Mutating an antibody Fv against a Colwellia STAS domain protein

An arginine on a loop, next to a largely hydrophobic helical surface, marked the site that this antibody faced on a STAS domain protein from Colwellia. All structures and outcomes here were predictions, with no binding experiment behind them.

Target sequence: MSKANIVLNHGTLTVSGQLSRHSVAHIKNSEYVNWFAHGAINVDLSDVSKVDTAGLAWLFYLLEQAAHHSCQLSFSNIPEKLTKLITLSGVDGLLPITCD

Starting antibody: VH: QITLKESGPTLVKPTQTLTLTCTFSGFSLSTFRDGLSWIRQPPGKALEWLALILIGNIKFNNPSLKSRLTVTKDTSKNQVVLTMTNMDPVDTATYYCARMDFSEYFDYWGQGTLVTVSS VL: DIQMTQSPSSLSTSVGDRVTITCRASQGIIDYLAWYQQKPGKAPKLLIYEASTLQSGVASRFSGSGSGTDFTFTISSLQPEDVATYFCQQSEYLPLTFGQGTKLEIK

Predicted complex (target, then binder):
Amino acid sequence: MSKANIVLNHGTLTVSGQLSRHSVAHIKNSEYVNWFAHGAINVDLSDVSKVDTAGLAWLFYLLEQAAHHSCQLSFSNIPEKLTKLITLSGVDGLLPITCD
Amino acid sequence: QITLKESGPTLVKPTQTLTLTCTFSGFSLSTFRDGLSWIRQPPGKALEWLALILIGNIKFNNPSLKSRLTVTKDTSKNQVVLTMTNMDPVDTATYYCARMDFSEYFDYWGQGTLVTVSS
Amino acid sequence: DIQMTQSPSSLSTSVGDRVTITCRASQGIIDYLAWYQQKPGKAPKLLIYEASTLQSGVASRFSGSGSGTDFTFTISSLQPEDVATYFCQQSEYLPLTFGQGTKLEIK
């Protein structure tokens, strides 16, 4: 029911809806490889309506996988709900944020 | 095959620091699916969630115990360590480590270790 | 914190009887609820997750239903091996919280 909308357009990976287990559990390895082939990806989080601990874990997974594929990853438009979760989890400053 | 096992002292005196180690296999904390939690159960009482550790050193502690709890991981040894300061007799409990699937429910548990806090 | 209240606290019934246990959350948790079985001296065993989904390898006589704040766990026909304490657990909010338990015995 909670649908993941994760779409790559021109080096921007747009994430919308709920960033949770239901939105990320079904992403195939081939999709990650295709994304990171771009060499640099900005993850736009402006349309994320809800995030939980599984969603936060997925963002860190992206960061690890991008590094493994020599892809530079940045994050933009961090919703306030995610900022609070980052602070509670003790990982402040570990996501590369871009203020475009 | 996923397994977890708790190890550490079974008797601790009041005010001392408890250190417990969870040794696990069959999963890693390098995926977004897998989390590891510490949970305790005082004799005859409800389970109490203590802490969660995830990929990227993401950590959550129960706020009621936050100042007393430290959780660290050693990925080379597949171990997570719980440290709990200023132990009191009310902290007497069986301590479990458990795998969380997508941070939602505990599908694999260690056998647990009873820790008694008494003078 | 989300308080989980189970009812009844204990229950004694006969082999073959239908058993119903309820769990109420102090706030809406959608369907983020799990049920566990715990036998004396053992770790809990996950039976049901997402309110109604049966964990792999769990007998079909166990079921769950509900959403929001009110949840029900059912054993359709009680077996001798079902003597245990049963707990609910919510996962919508941190800290994760458990019910106080329902001790199930056979007459």

Numbering runs sequentially along each chain rather than by an antibody scheme. In the starting model, heavy-chain F32, I55, I58 and F60 covered the helices, while heavy-chain F102 and E104 and light-chain E50 met the target's arginine, R21. This antibody served as the first working design.

1. The heavy-chain I55K and K59N variant's affinity was estimated to be far lower than that of the working design. I55 had rested against target A57, Y61 and E64, and K59 had formed a backbone-to-backbone hydrogen bond with target S89. The variant could not be placed reliably. Since asparagine retains the same backbone, a charge in the mostly nonpolar setting of position 55 seemed the likelier problem.

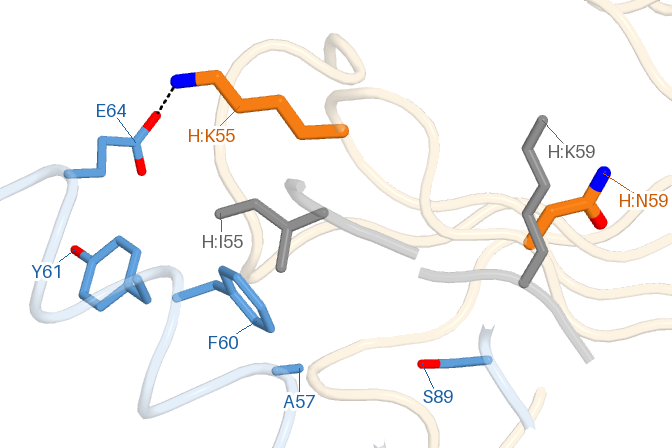
Heavy-chain I55K and K59N near target A57, F60, Y61, E64 and S89, with old side chains gray, new ones orange and target residues blue. Dashes in these pictures mark polar contacts in a single prediction; a bond that most other predictions lack is treated as absent in the text.

2. Applied to the working design, heavy-chain S30F and E104Y were predicted to strongly disfavor binding. Position 30 stayed peripheral. Y104 hydrogen-bonded to target T53, but the salt bridges from E104 and light-chain E50 to target R21 both disappeared, as did the contact of heavy-chain I58 with target V91. The added bulk may have unsettled the fit.

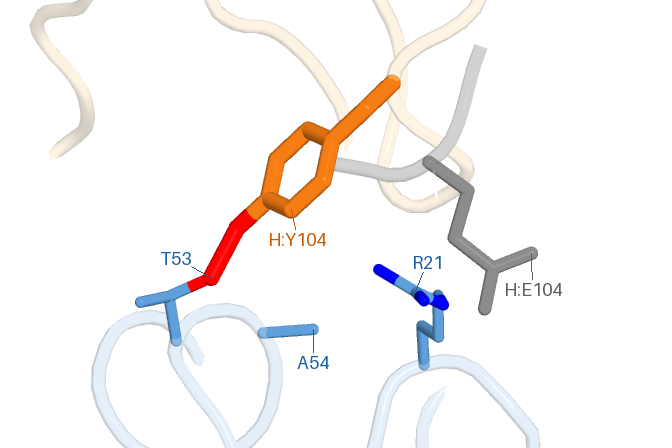
Heavy-chain E104Y with target R21, T53 and A54.

3. With heavy-chain I58V and light-chain L94M introduced, binding was expected to weaken. V58 still met target L56, F60 and V91, and M94, like the leucine, only grazed target T53. Light-chain E50 even gained a hydrogen bond to target H22, so the contacts did not explain the decline.

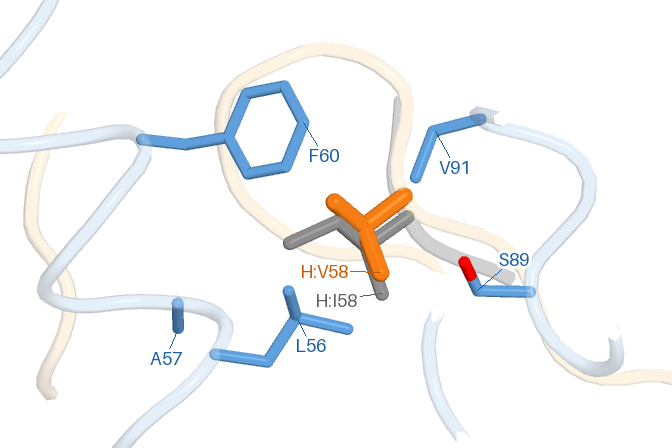
Heavy-chain I58V among target L56, A57, F60, S89 and V91.

4. The heavy-chain F102Y and S103R variant had a higher estimated affinity than the working design. Y102 kept target R21 and A25 but left A54. Position 103 traded a hydrogen bond to target T53 for packing and a backbone hydrogen bond with R21. Heavy-chain F32 and R33 also engaged target A25, R33 hydrogen-bonding to its backbone. This closer fit to the loop apparently outweighed the loss of light-chain salt bridges to target R21 and K50. Both mutations were carried forward.

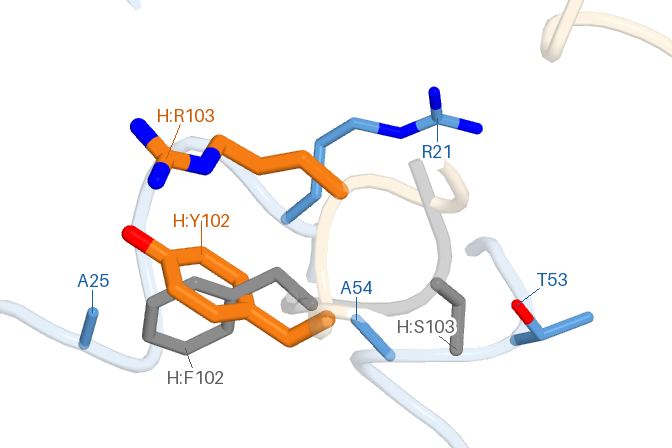
Heavy-chain F102Y and S103R with target R21, A25, T53 and A54.

5. Heavy-chain T31P with light-chain I30V sharply disfavored modelled binding. T31 had only brushed target Y61, and I30 target K50, and the variant gave no dependable structure. Such faint contacts explained little, although proline might have distorted the loop carrying heavy-chain F32 and R33.

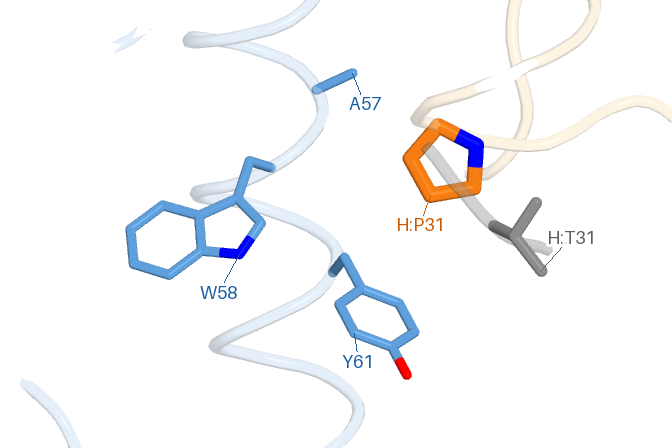
Heavy-chain T31P beside target A57, W58 and Y61.

6. When heavy-chain R33G and light-chain S91T were introduced, predicted binding weakened greatly. G33 lost the arginine's packing and hydrogen bond at target A25. T91 kept only the backbone hydrogen bond of serine's two bonds to target R21, and heavy-chain R103 stopped lying against R21. A restored light-chain salt bridge to target K50 apparently could not offset the looser hold on the loop.

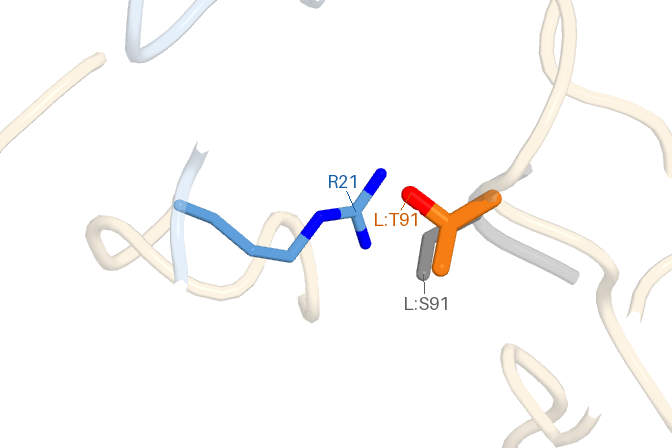
Light-chain S91T beside target R21.

7. The affinity of the heavy-chain F60L and R103E variant was estimated to be far below the working design's. F60 had covered target T53, L88 and S89, and R103 had held target R21. No trustworthy complex emerged, but shrinking the aromatic side chain and reversing the charge plausibly disturbed two patches at once.

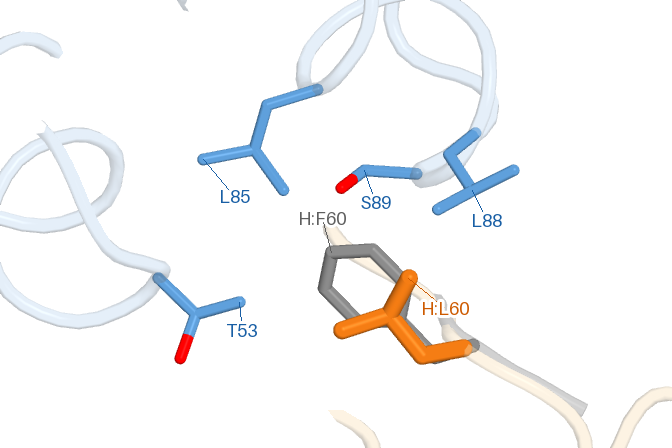
Heavy-chain F60L with target T53, L85, L88 and S89.

8. Heavy-chain G56I and R103W were computed to disfavor binding heavily. G56 had sat just at the edge of target F60, E64, V91 and L94, perhaps with little room for a branched side chain. Tryptophan put a rigid ring in place of the flexible arginine at target R21. The variant's position was too uncertain to confirm a clash at either site.

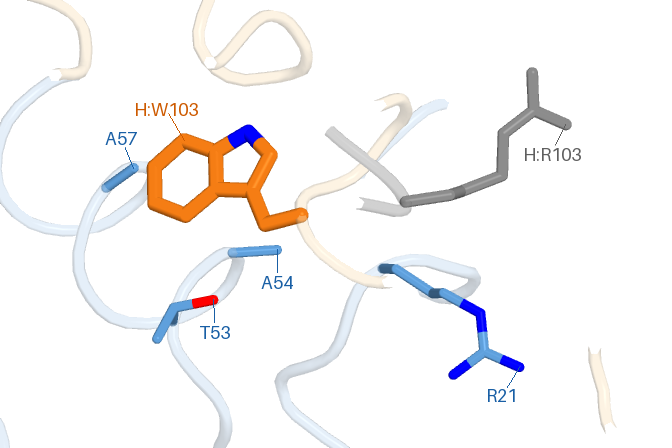
Heavy-chain R103W with target R21, T53, A54 and A57.

9. With heavy-chain F60N and R103D, binding was expected to become much weaker. Again the antibody found no convincing placement. A small polar asparagine was probably a poor substitute for a ring against target L88, and aspartate lacked arginine's length for lying along target R21.

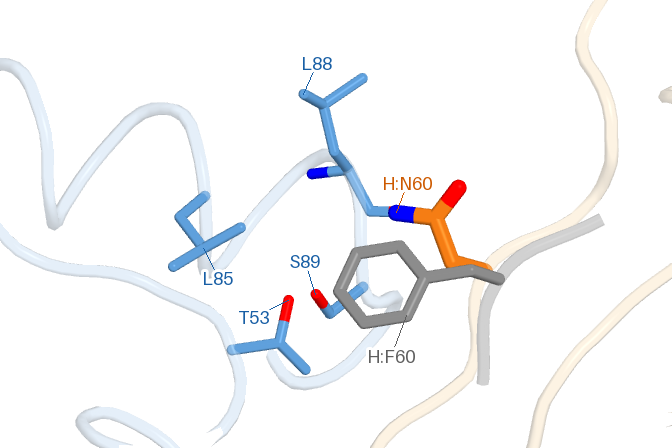
Heavy-chain F60N with target T53, L85, L88 and S89.

10. The heavy-chain R33Q and Y102V variant's estimated affinity was much lower than the working design's. Neither new residue retained contact with target A25. V102 still touched target R21, but heavy-chain R103 lost its packing and hydrogen bond there. The shorter side chains seemed unable to span this loop.

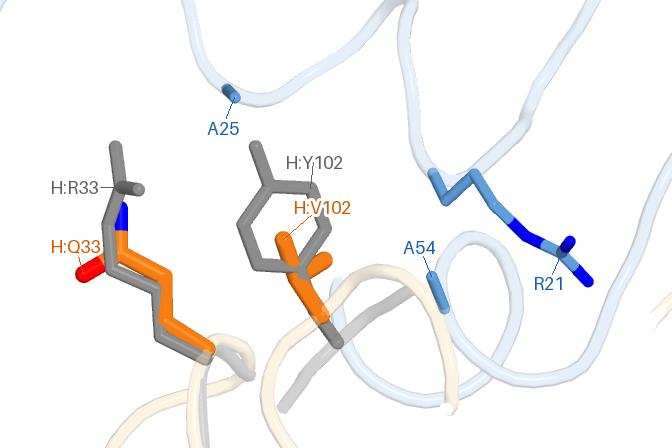
Heavy-chain R33Q and Y102V with target R21, A25 and A54.

11. Applied to the working design, heavy-chain E104N and light-chain S91T were predicted to favor binding. N104 kept glutamate's hydrogen bond to target T53 but gave up its salt bridge to target R21, which paired with light-chain E92 instead. T91 retained the backbone hydrogen bond to R21, and heavy-chain Y102 gained target A54. A neutral residue may have suited position 104, which had started close to target D52. Both mutations were kept, and the tolerance of S91T here pointed toward R33G as the liability in variant 6.

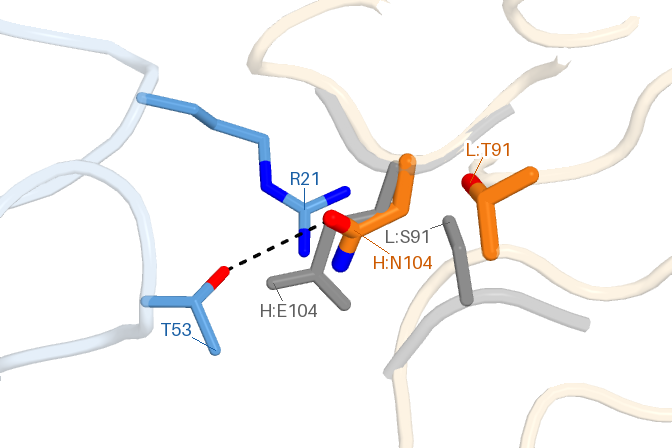
Heavy-chain E104N and light-chain S91T with target R21 and T53.

12. Once heavy-chain G56M and I58M were introduced, computed binding weakened. M56 pressed against target F60, which glycine had scarcely reached, and M58 added target S89 to isoleucine's partners L56, A57, F60 and V91. The extra contacts did not account for the result, though ordering two flexible methionines may have carried a cost.

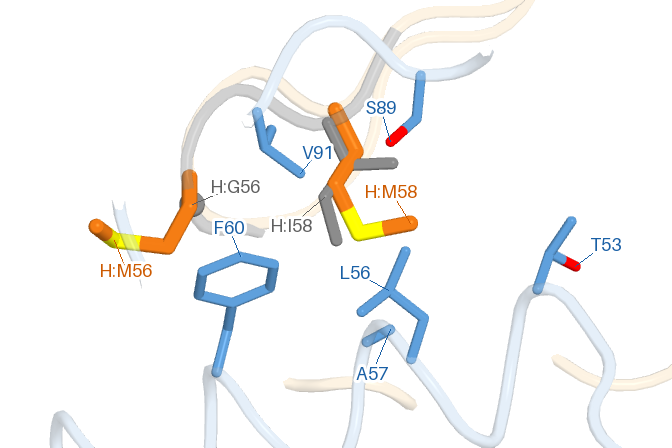
Heavy-chain G56M and I58M with target T53, L56, A57, F60, S89 and V91.

13. The heavy-chain R33G and N57D variant was estimated to have far less affinity than the working design. Position 57 remained on the fringe of target S89 and V91, whereas G33 again let go of target A25. Heavy-chain contacts with target Y61 and A54 also lapsed. The recurring pattern suggested that R33 mattered, although the new negative charge could have contributed.

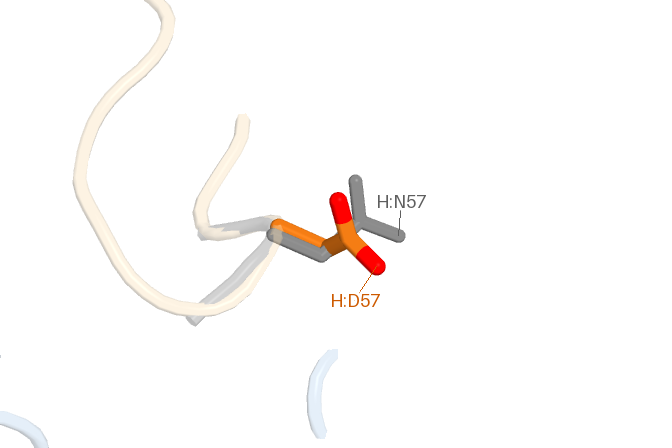
Heavy-chain N57D, with no target residue near enough to be drawn.

14. Heavy-chain F60R and R103H strongly disfavored predicted binding. R60 still reached target L88 and S89 but lost T53 and L85. H103 merely skimmed target R21 and H22, without arginine's backbone hydrogen bond. A charge beside the leucines and a shorter reach toward the loop were both plausible causes.

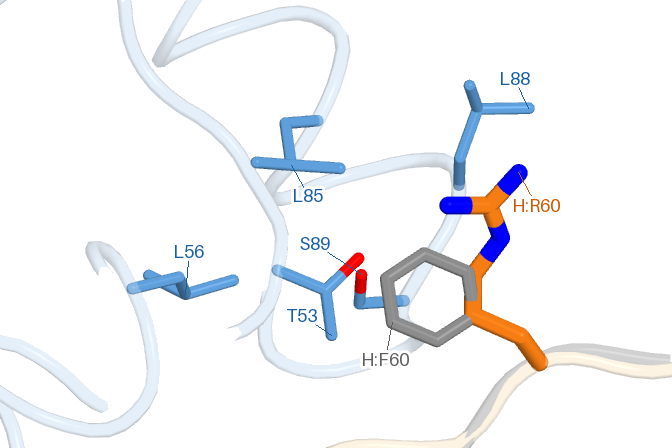
Heavy-chain F60R with target T53, L56, L85, L88 and S89.

15. With heavy-chain M100N and light-chain I30E introduced, binding was expected to improve. Neither residue at position 100 made lasting contact with the target. E30 came within grazing distance of target K50, where isoleucine had no stable contact, while light-chain E92 lost its salt bridge to target R21. Attraction to the lysine may have helped, but the contacts left the gain largely unexplained. Both mutations joined the working design.

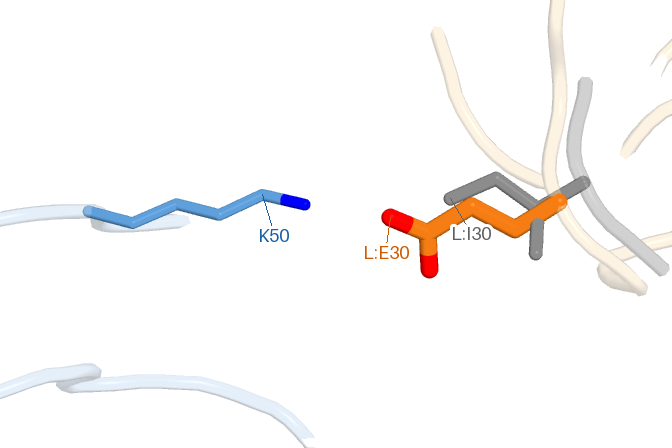
Light-chain I30E beside target K50.

16. The heavy-chain I58P and F60Y variant's affinity was estimated to be far lower than the working design's. P58 lost target A57, while Y60 kept phenylalanine's partners. Farther away, heavy-chain R103 and light-chain T91 each lost a hydrogen bond to target R21, although light-chain E92 regained its salt bridge there. Proline may have strained the loop, or the added hydroxyl may have fitted poorly among the leucines.

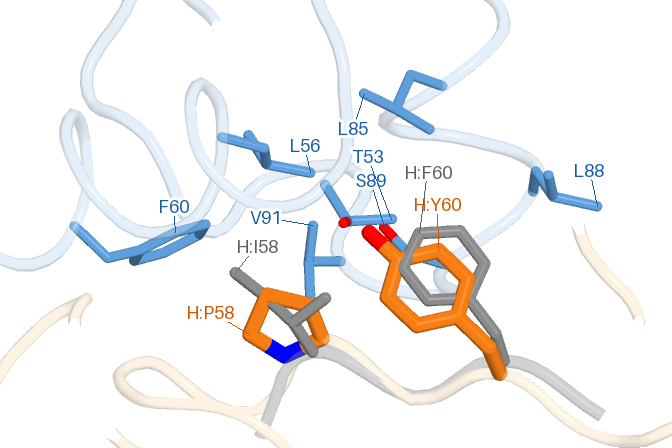
Heavy-chain I58P and F60Y with target T53, L56, F60, L85, L88, S89 and V91.

The best design was variant 15, which carried heavy-chain M100N, F102Y, S103R and E104N with light-chain I30E and S91T. It was predicted to bind far better than the starting antibody, through a confidently modelled interface.

Final antibody: VH: QITLKESGPTLVKPTQTLTLTCTFSGFSLSTFRDGLSWIRQPPGKALEWLALILIGNIKFNNPSLKSRLTVTKDTSKNQVVLTMTNMDPVDTATYYCARNDYRNYFDYWGQGTLVTVSS VL: DIQMTQSPSSLSTSVGDRVTITCRASQGIEDYLAWYQQKPGKAPKLLIYEASTLQSGVASRFSGSGSGTDFTFTISSLQPEDVATYFCQQTEYLPLTFGQGTKLEIK

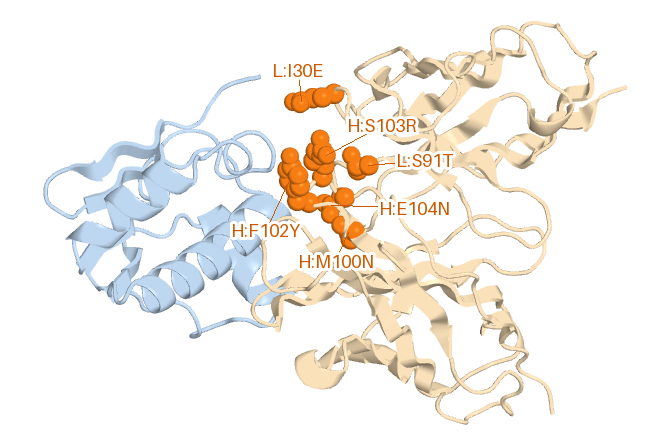
The whole final complex, with the target pale blue, the antibody pale orange and side chains that differ from the start as orange spheres.

On the target's helices, the predictions favored keeping the original hydrophobic residues: aromatic heavy-chain F32 against target W58 and Y61, branched heavy-chain I55 and I58 around target A57 and F60, and heavy-chain F60 against target L85 and L88. The backbone of heavy-chain K59 paired with target S89.

At the target's R21 to A25 loop, they favored long arginines at heavy-chain 33 and 103 and an aromatic ring at 102, supported by hydrogen bonds from light-chain Y32 and T91. Neutral heavy-chain N104 suited target T53, and acidic light-chain residues 30 and 92 faced target K50.

They disfavored variants with charges in the hydrophobic patch, prolines in the contacting loops, bulk at heavy-chain G56, or replacements for either arginine. Because the mutations came in pairs, each single-position preference remained an inference.